Mutating a nanobody against a bacterial TIGR02647 family protein

A loop glutamate marked the site on the target, a bacterial TIGR02647 family protein. The starting nanobody gathered a tyrosine, a phenylalanine and an arginine around it, while other side chains reached the neighbouring helices. All structures and effects described here are model predictions, and none was tested by experiment.

Target sequence: MAFNADLVAELEILLLFNLDNGQEGLKIHHDAASSAVAAAGRLHDKGLITLPDGGYLTRLGHEAAEHAQSLKTILTTGKAL

Starting nanobody: QVQLVESGGGLVQAEGSLRLSCLVSGDFSNYLNMGWYRQAPGKQREFVARISVLDLTDYADSVRGRFTISKDNSKKTLYLQMGSLQPEDTAVYYCRLYSRGSYWGQGTQVTVSS

Structure prediction before any mutation:
Amino acid sequence: MAFNADLVAELEILLLFNLDNGQEGLKIHHDAASSAVAAAGRLHDKGLITLPDGGYLTRLGHEAAEHAQSLKTILTTGKAL
Amino acid sequence: QVQLVESGGGLVQAEGSLRLSCLVSGDFSNYLNMGWYRQAPGKQREFVARISVLDLTDYADSVRGRFTISKDNSKKTLYLQMGSLQPEDTAVYYCRLYSRGSYWGQGTQVTVSS
């Protein structure tokens, strides 16, 4: 399966970031769903976010978030951004 | 298009509670997350809370543990339950719908007296 549950959980976090304001960041609290906590850790290990529980998007993380948010919008609406 | 209308603001004493509502009209099915922001006089608008389509939540440190964001998709409504309110929480509260751009409501005033 091309998108396993772990990758889907990572994508869900990338959909939360406010791409209009990079200074806003985010934080996945330790008592959130365990799948979300673990997914944040994996995003950090891949160099996509600055902290194990969130923080800010890196350069590569911003690229990933732009693609994820754009793809979600296209698949949901059938329209480009 | 999408329109957002906030309600539930008002004057409340310190340590009190308020529940804000944000009614969404128009195309509700196309969003990435929704949230609440606030702006006090003379300050920049700041993030308060957000919620994903699948109910993953995130809060500003200043409100975590006191505020709870939730939504009811059947009513097209976003909520902010505010507890343990302090004078520093006094602001205009704005609802936001994020879909690779932002739609904003007009805001609702919350005033917390000491």
């Amino acid at each position: 399966m091309a998108f396993n549950a772990d990758l889907v959980a990572e994508l869900e976090i990338l959909l939360l970031f406010n791409l209009d304001n990079g200074q806003e960041g985010l934080k996945i609290h330790h008592d959130a769903a365990s799948s979300a906590v673990a997914a944040a850790g994996r995003l950090h290990d891949k160099g996509l976010i600055t902290l194990p529980d969130g923080g800010y998007l890196t350069r590569l993380g911003h690229e990933a978030a732009e693609h994820a948010q754009s793809l979600k919008t296209i698949l949901t609406t059938g329209k480009a951004l | 298009q999408v329109q957002l209308v906030e309600s539930g603001g008002g004057l409340v004493q310190a340590e009190g509670s308020l529940r804000l509502s944000c009614l969404v009209s128009g195309d509700f099915s196309n969003y990435l997350n929704m949230g609440w922001y606030r702006q006090a006089p003379g300050k920049q608008r700041e993030f308060v809370a957000r919620i994903s389509v699948l109910d993953l939540t995130d809060y500003a440190d200043s409100v975590r543990g006191r505020f709870t964001i939730s939504k009811d998709n059947s009513k097209k409504t976003l909520y902010l339950q505010m507890g343990s309110l302090q004078p520093e929480d006094t602001a205009v509260y704005y609802c936001r719908l994020y879909s690779r751009g932002s739609y904003w409501g007009q805001g609702t005033q919350v005033t917390v007296s000491s």

Numbering is sequential along each chain, with no antibody scheme applied. The glutamate was target E24, held by the nanobody's framework residues Y37 and F47 and by R50 of CDR2. Each variant was made from the best design so far, the baseline, and compared with it.

The first variant combined L32I in CDR1 with R50K in CDR2, and the modelled interface improved greatly. L32 had rested against target Q69 and K72, and the beta-branched isoleucine kept both while adding L15. K50 preserved the arginine's salt bridge to target E24 and its hydrogen bond to the G25 backbone, and also engaged target L16 through packing and a backbone hydrogen bond. The slimmer lysine may have fitted this loop more easily.

Elsewhere, nanobody Y37 and the Y31 backbone gained hydrogen bonds to target N18 and K72, respectively, and nanobody R96 gained a salt bridge to target D20. Nanobody S52 lost its packing against target L16, and nanobody R64 its polar links to target H29 and D31. Neither mutation could be credited alone, and both entered the baseline.

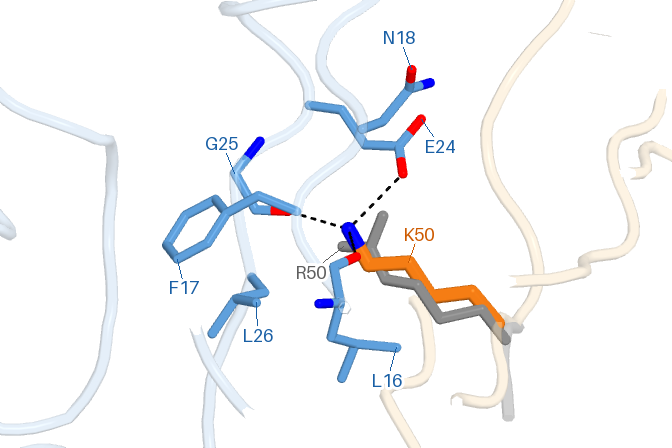
R50K beside target L16, E24 and G25, with the old side chain in gray, the new one in orange and target residues in blue. Throughout, dashed lines are the polar contacts of just the one model drawn; the text goes by what most predictions agree on, which may be fewer bonds.

With L56N in CDR2 and G101R in CDR3, computed binding went down sharply. L56 had covered a hydrophobic patch of target I13, L16 and I28, whereas G101 only grazed target D20. The variant had no reliable pose. A polar amide would suit that patch poorly, but replacing the flexible glycine could also have mattered.

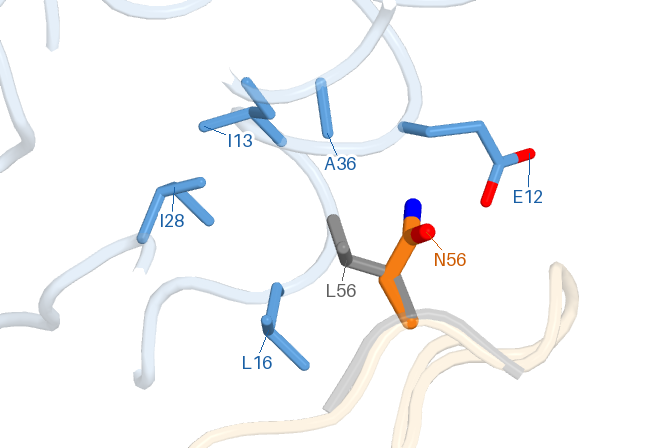
L56N with target I13, L16 and I28.

R96L, in CDR3, was predicted to be strongly deleterious. The arginine had made a hydrogen bond to target N18 and a salt bridge to D20. Leucine can make neither, which probably explains why the complex could no longer be modelled with confidence.

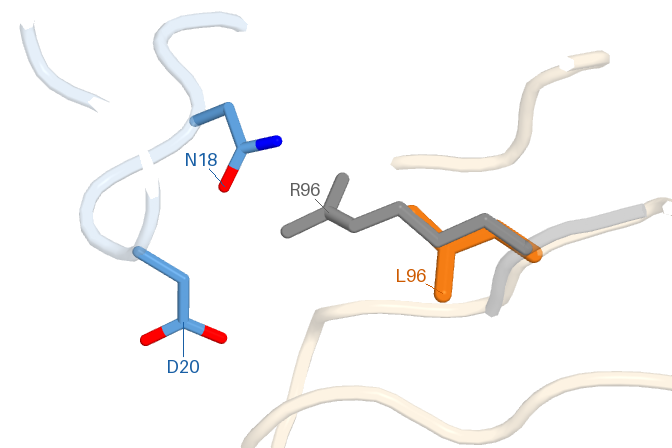
R96L near target N18 and D20.

The L54E variant was expected to be a much weaker binder. This CDR2 leucine had lain against E12 on a target helix. No dependable pose emerged for the glutamate, though repulsion between neighbouring carboxylates was one possible cost.

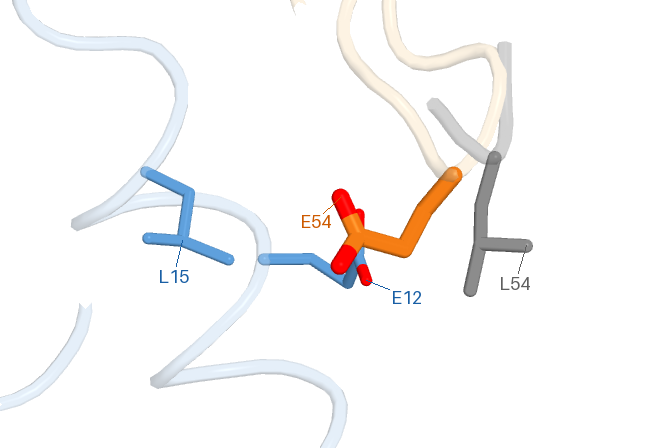
L54E beside target E12 and L15.

L54K put the opposite charge there, and computed binding again went far down. Lysine might have paired with target E12, but the nanobody's placement was uncertain. Since both charges fared badly, the loss of leucine's nonpolar packing seemed a better explanation than repulsion alone.

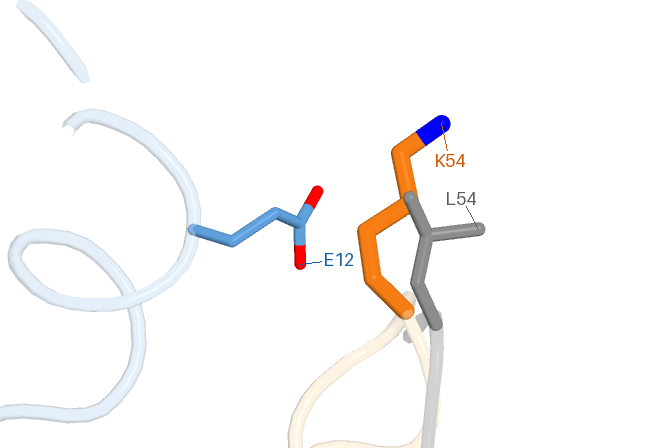
L54K beside target E12.

With L56A in CDR2, the modelled interface deteriorated severely. There were no trustworthy new contacts to inspect, but a methyl group presumably could not span target I13, L16 and I28 as leucine had. Being nonpolar was apparently not enough.

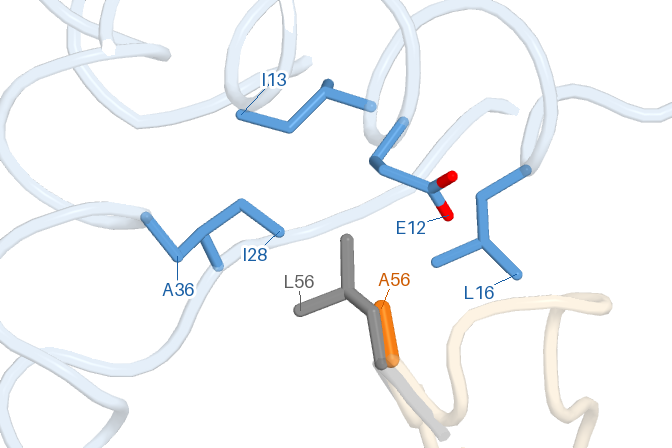
L56A with target I13, L16 and I28.

R96E reversed a CDR3 charge and was predicted to be highly deleterious. An acid now replaced the partner of target N18 and D20, and the pose became unreliable. Together with R96L, this suggested that the target loop favored a positively charged hydrogen-bond donor.

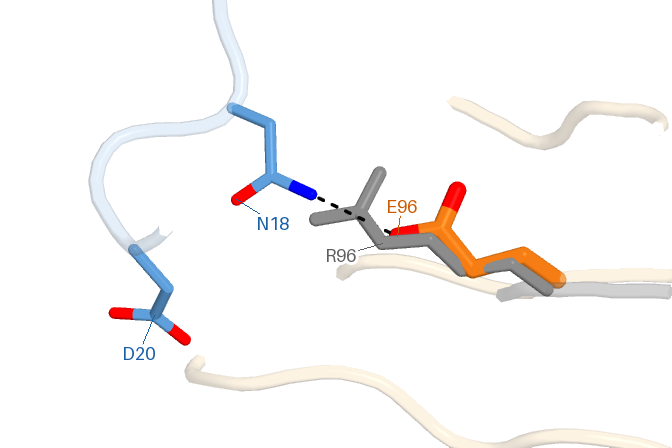
R96E near target N18 and D20.

Pairing N30Q in CDR1 with L54Y in CDR2 sent computed binding steeply down. N30 had leaned on target T77, and L54 on target E12. Both replacements were larger and may have crowded those contacts, but the pose was uncertain and their effects could not be separated.

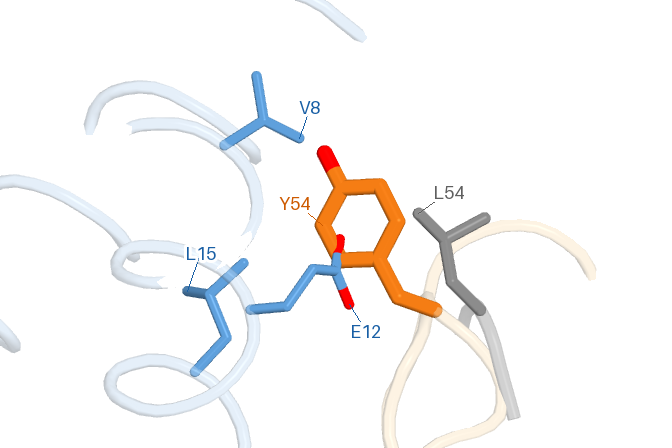
L54Y with target V8, E12 and L15.

I51V, in CDR2, gave a variant expected to be a far weaker binder. I51 had only brushed target L16, and the valine variant could not be placed reliably. The contacts did not explain so large an effect from one methylene group, although the isoleucine may have supported the loop from within.

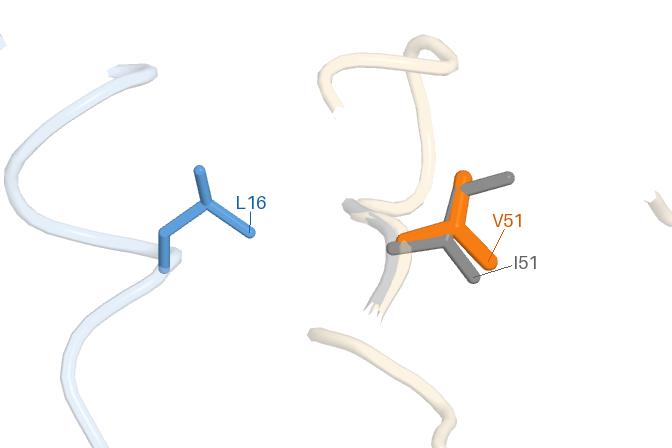
I51V near target L16.

When S52P and L56M were made together in CDR2, the modelled interface deteriorated greatly. In the baseline, S52 hydrogen-bonded to target E12 and L56 occupied the hydrophobic patch. Proline removes the hydroxyl and constrains the backbone, while methionine is longer and more flexible than leucine. Either could have accounted for the lack of a well-defined complex.

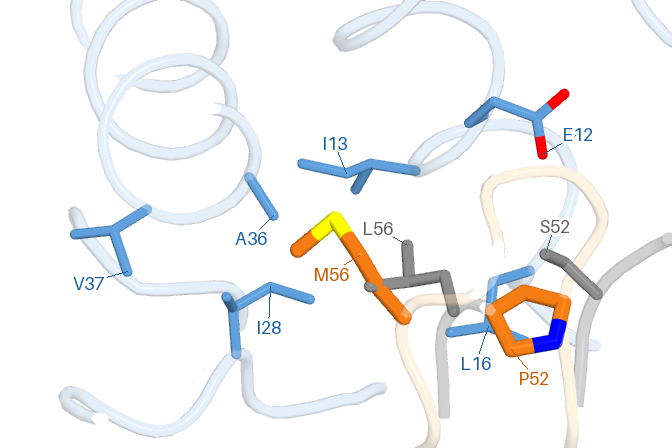
S52P and L56M with target E12, I13, L16 and I28.

L56P was predicted to be very deleterious. Proline's ring folds back onto the main chain, so it probably lacked leucine's reach toward target I13, L16 and I28. It may also have distorted CDR2, though there was no credible pose in which to check.

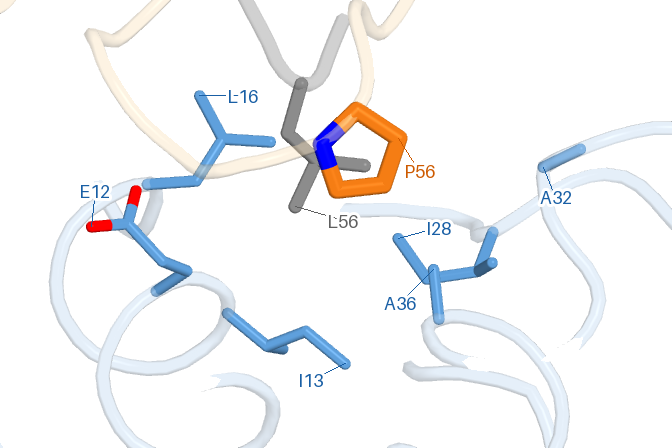
L56P among target I13, L16, I28 and A36.

For L56Y, computed binding went down by a wide margin. Tyrosine offered the same patch a broad ring and a hydroxyl, and the binding geometry was left unresolved. With smaller and larger replacements both disfavored, the patch appeared to select for shape as well as hydrophobicity.

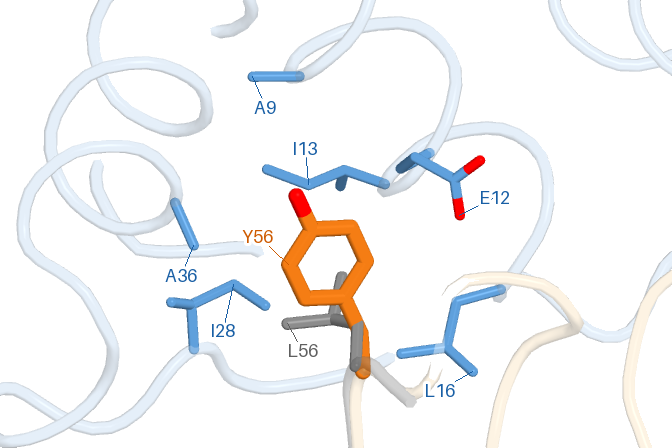
L56Y with target E12, I13, L16 and I28.

With Y98R in CDR3, the modelled interface improved. The tyrosine had packed against target D20 and Q69 and hydrogen-bonded to Q69. Arginine exchanged these contacts for a salt bridge to D20, joining nanobody R96 at that carboxylate. The charge pairing seemingly outweighed both those losses and the loss of packing between nanobody I32 and target K72. Y98R was carried forward.

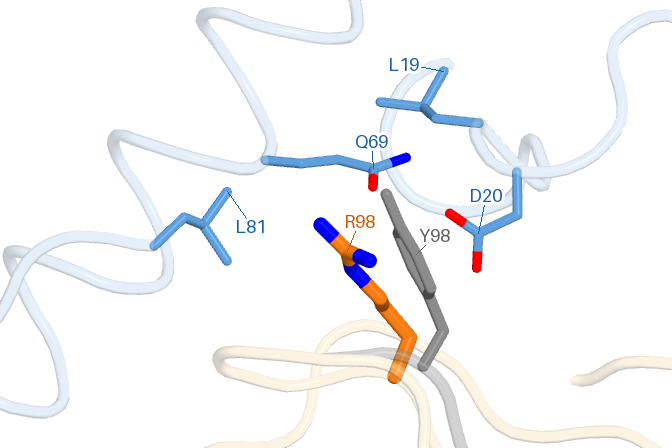
Y98R near target D20 and Q69.

The V53E variant, altered in CDR2, was expected to be a stronger binder than that new baseline. Valine had scarcely reached target K72, whereas the longer glutamate formed a salt bridge with it. The same acid at position 54 had replaced a packing residue facing target E12, so adjacent positions evidently met quite different chemistry. V53E joined the baseline.

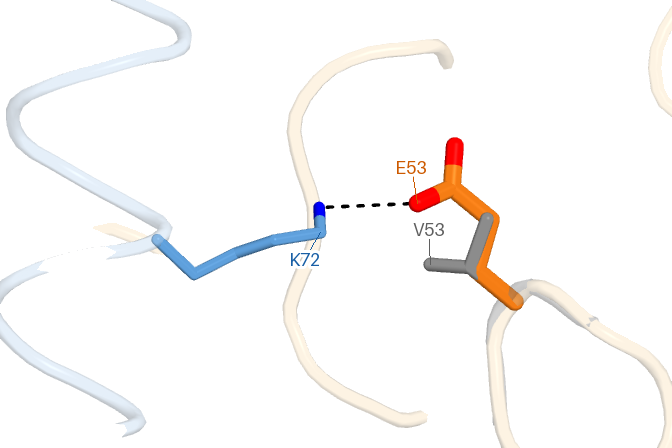
V53E beside target K72.

K50S, in CDR2, was predicted to be severely deleterious. The lysine had lain along target L16 and L26, paired with E24 and hydrogen-bonded to the G25 backbone. Serine is short and uncharged, so it probably could not maintain that network, and no convincing pose was found.

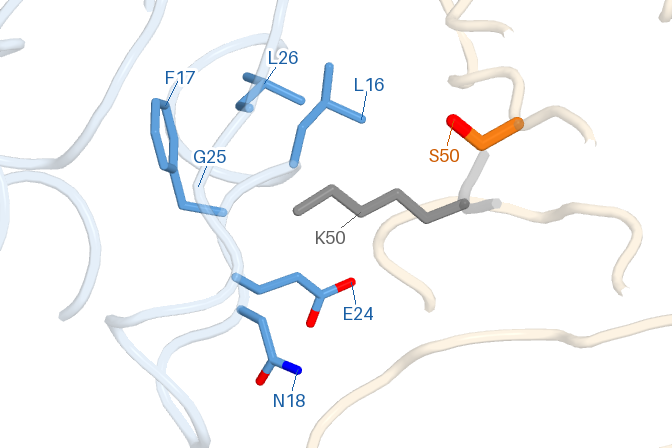
K50S with target L16, E24, G25 and L26.

Combining the CDR1 reversion I32L with K50L in CDR2 drove computed binding far down. I32 had contacted target L15 and Q69, and K50 had supplied the countercharge to target E24. The new pose was uncertain. Leucine at 50 offered bulk without charge, a plausible cause given K50S, but the reversion may have contributed.

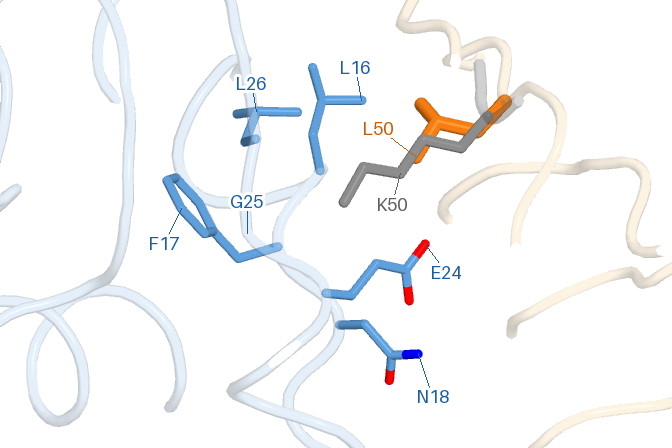
K50L with target L16, E24, G25 and L26.

The best design overall carried L32I, R50K, V53E and Y98R. Its interface was modelled with confidence, and it was expected to be a much stronger binder than the starting nanobody.

Final nanobody: QVQLVESGGGLVQAEGSLRLSCLVSGDFSNYINMGWYRQAPGKQREFVAKISELDLTDYADSVRGRFTISKDNSKKTLYLQMGSLQPEDTAVYYCRLRSRGSYWGQGTQVTVSS

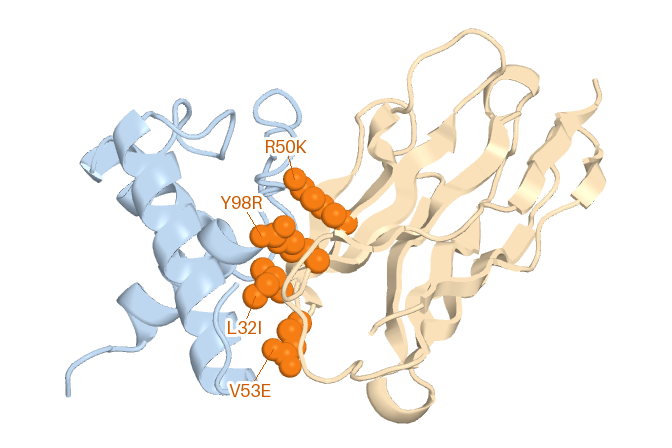
The final complex, with the target in pale blue, the nanobody in pale orange and side chains that differ from the start as orange spheres.

Against this target, the predictions favor matched charges around closely fitting aliphatic side chains. The target's acidic loop is best met by lysine at nanobody position 50, beside Y37 and F47, for target E24, and by arginines at 96 and 98 for target D20. Glutamate at 53 complements target K72. Leucine is preferred at 54, against target E12, and at 56, over target I13, L16 and I28. Isoleucine at 32 suits target L15 and Q69, although its benefit was seen only together with R50K.

The predictions argue against removing the positive charge at 50 or 96, putting either charge at 54, or changing the size and shape of the leucine at 56. They also favor keeping nanobody I51, despite its slight contact with the target.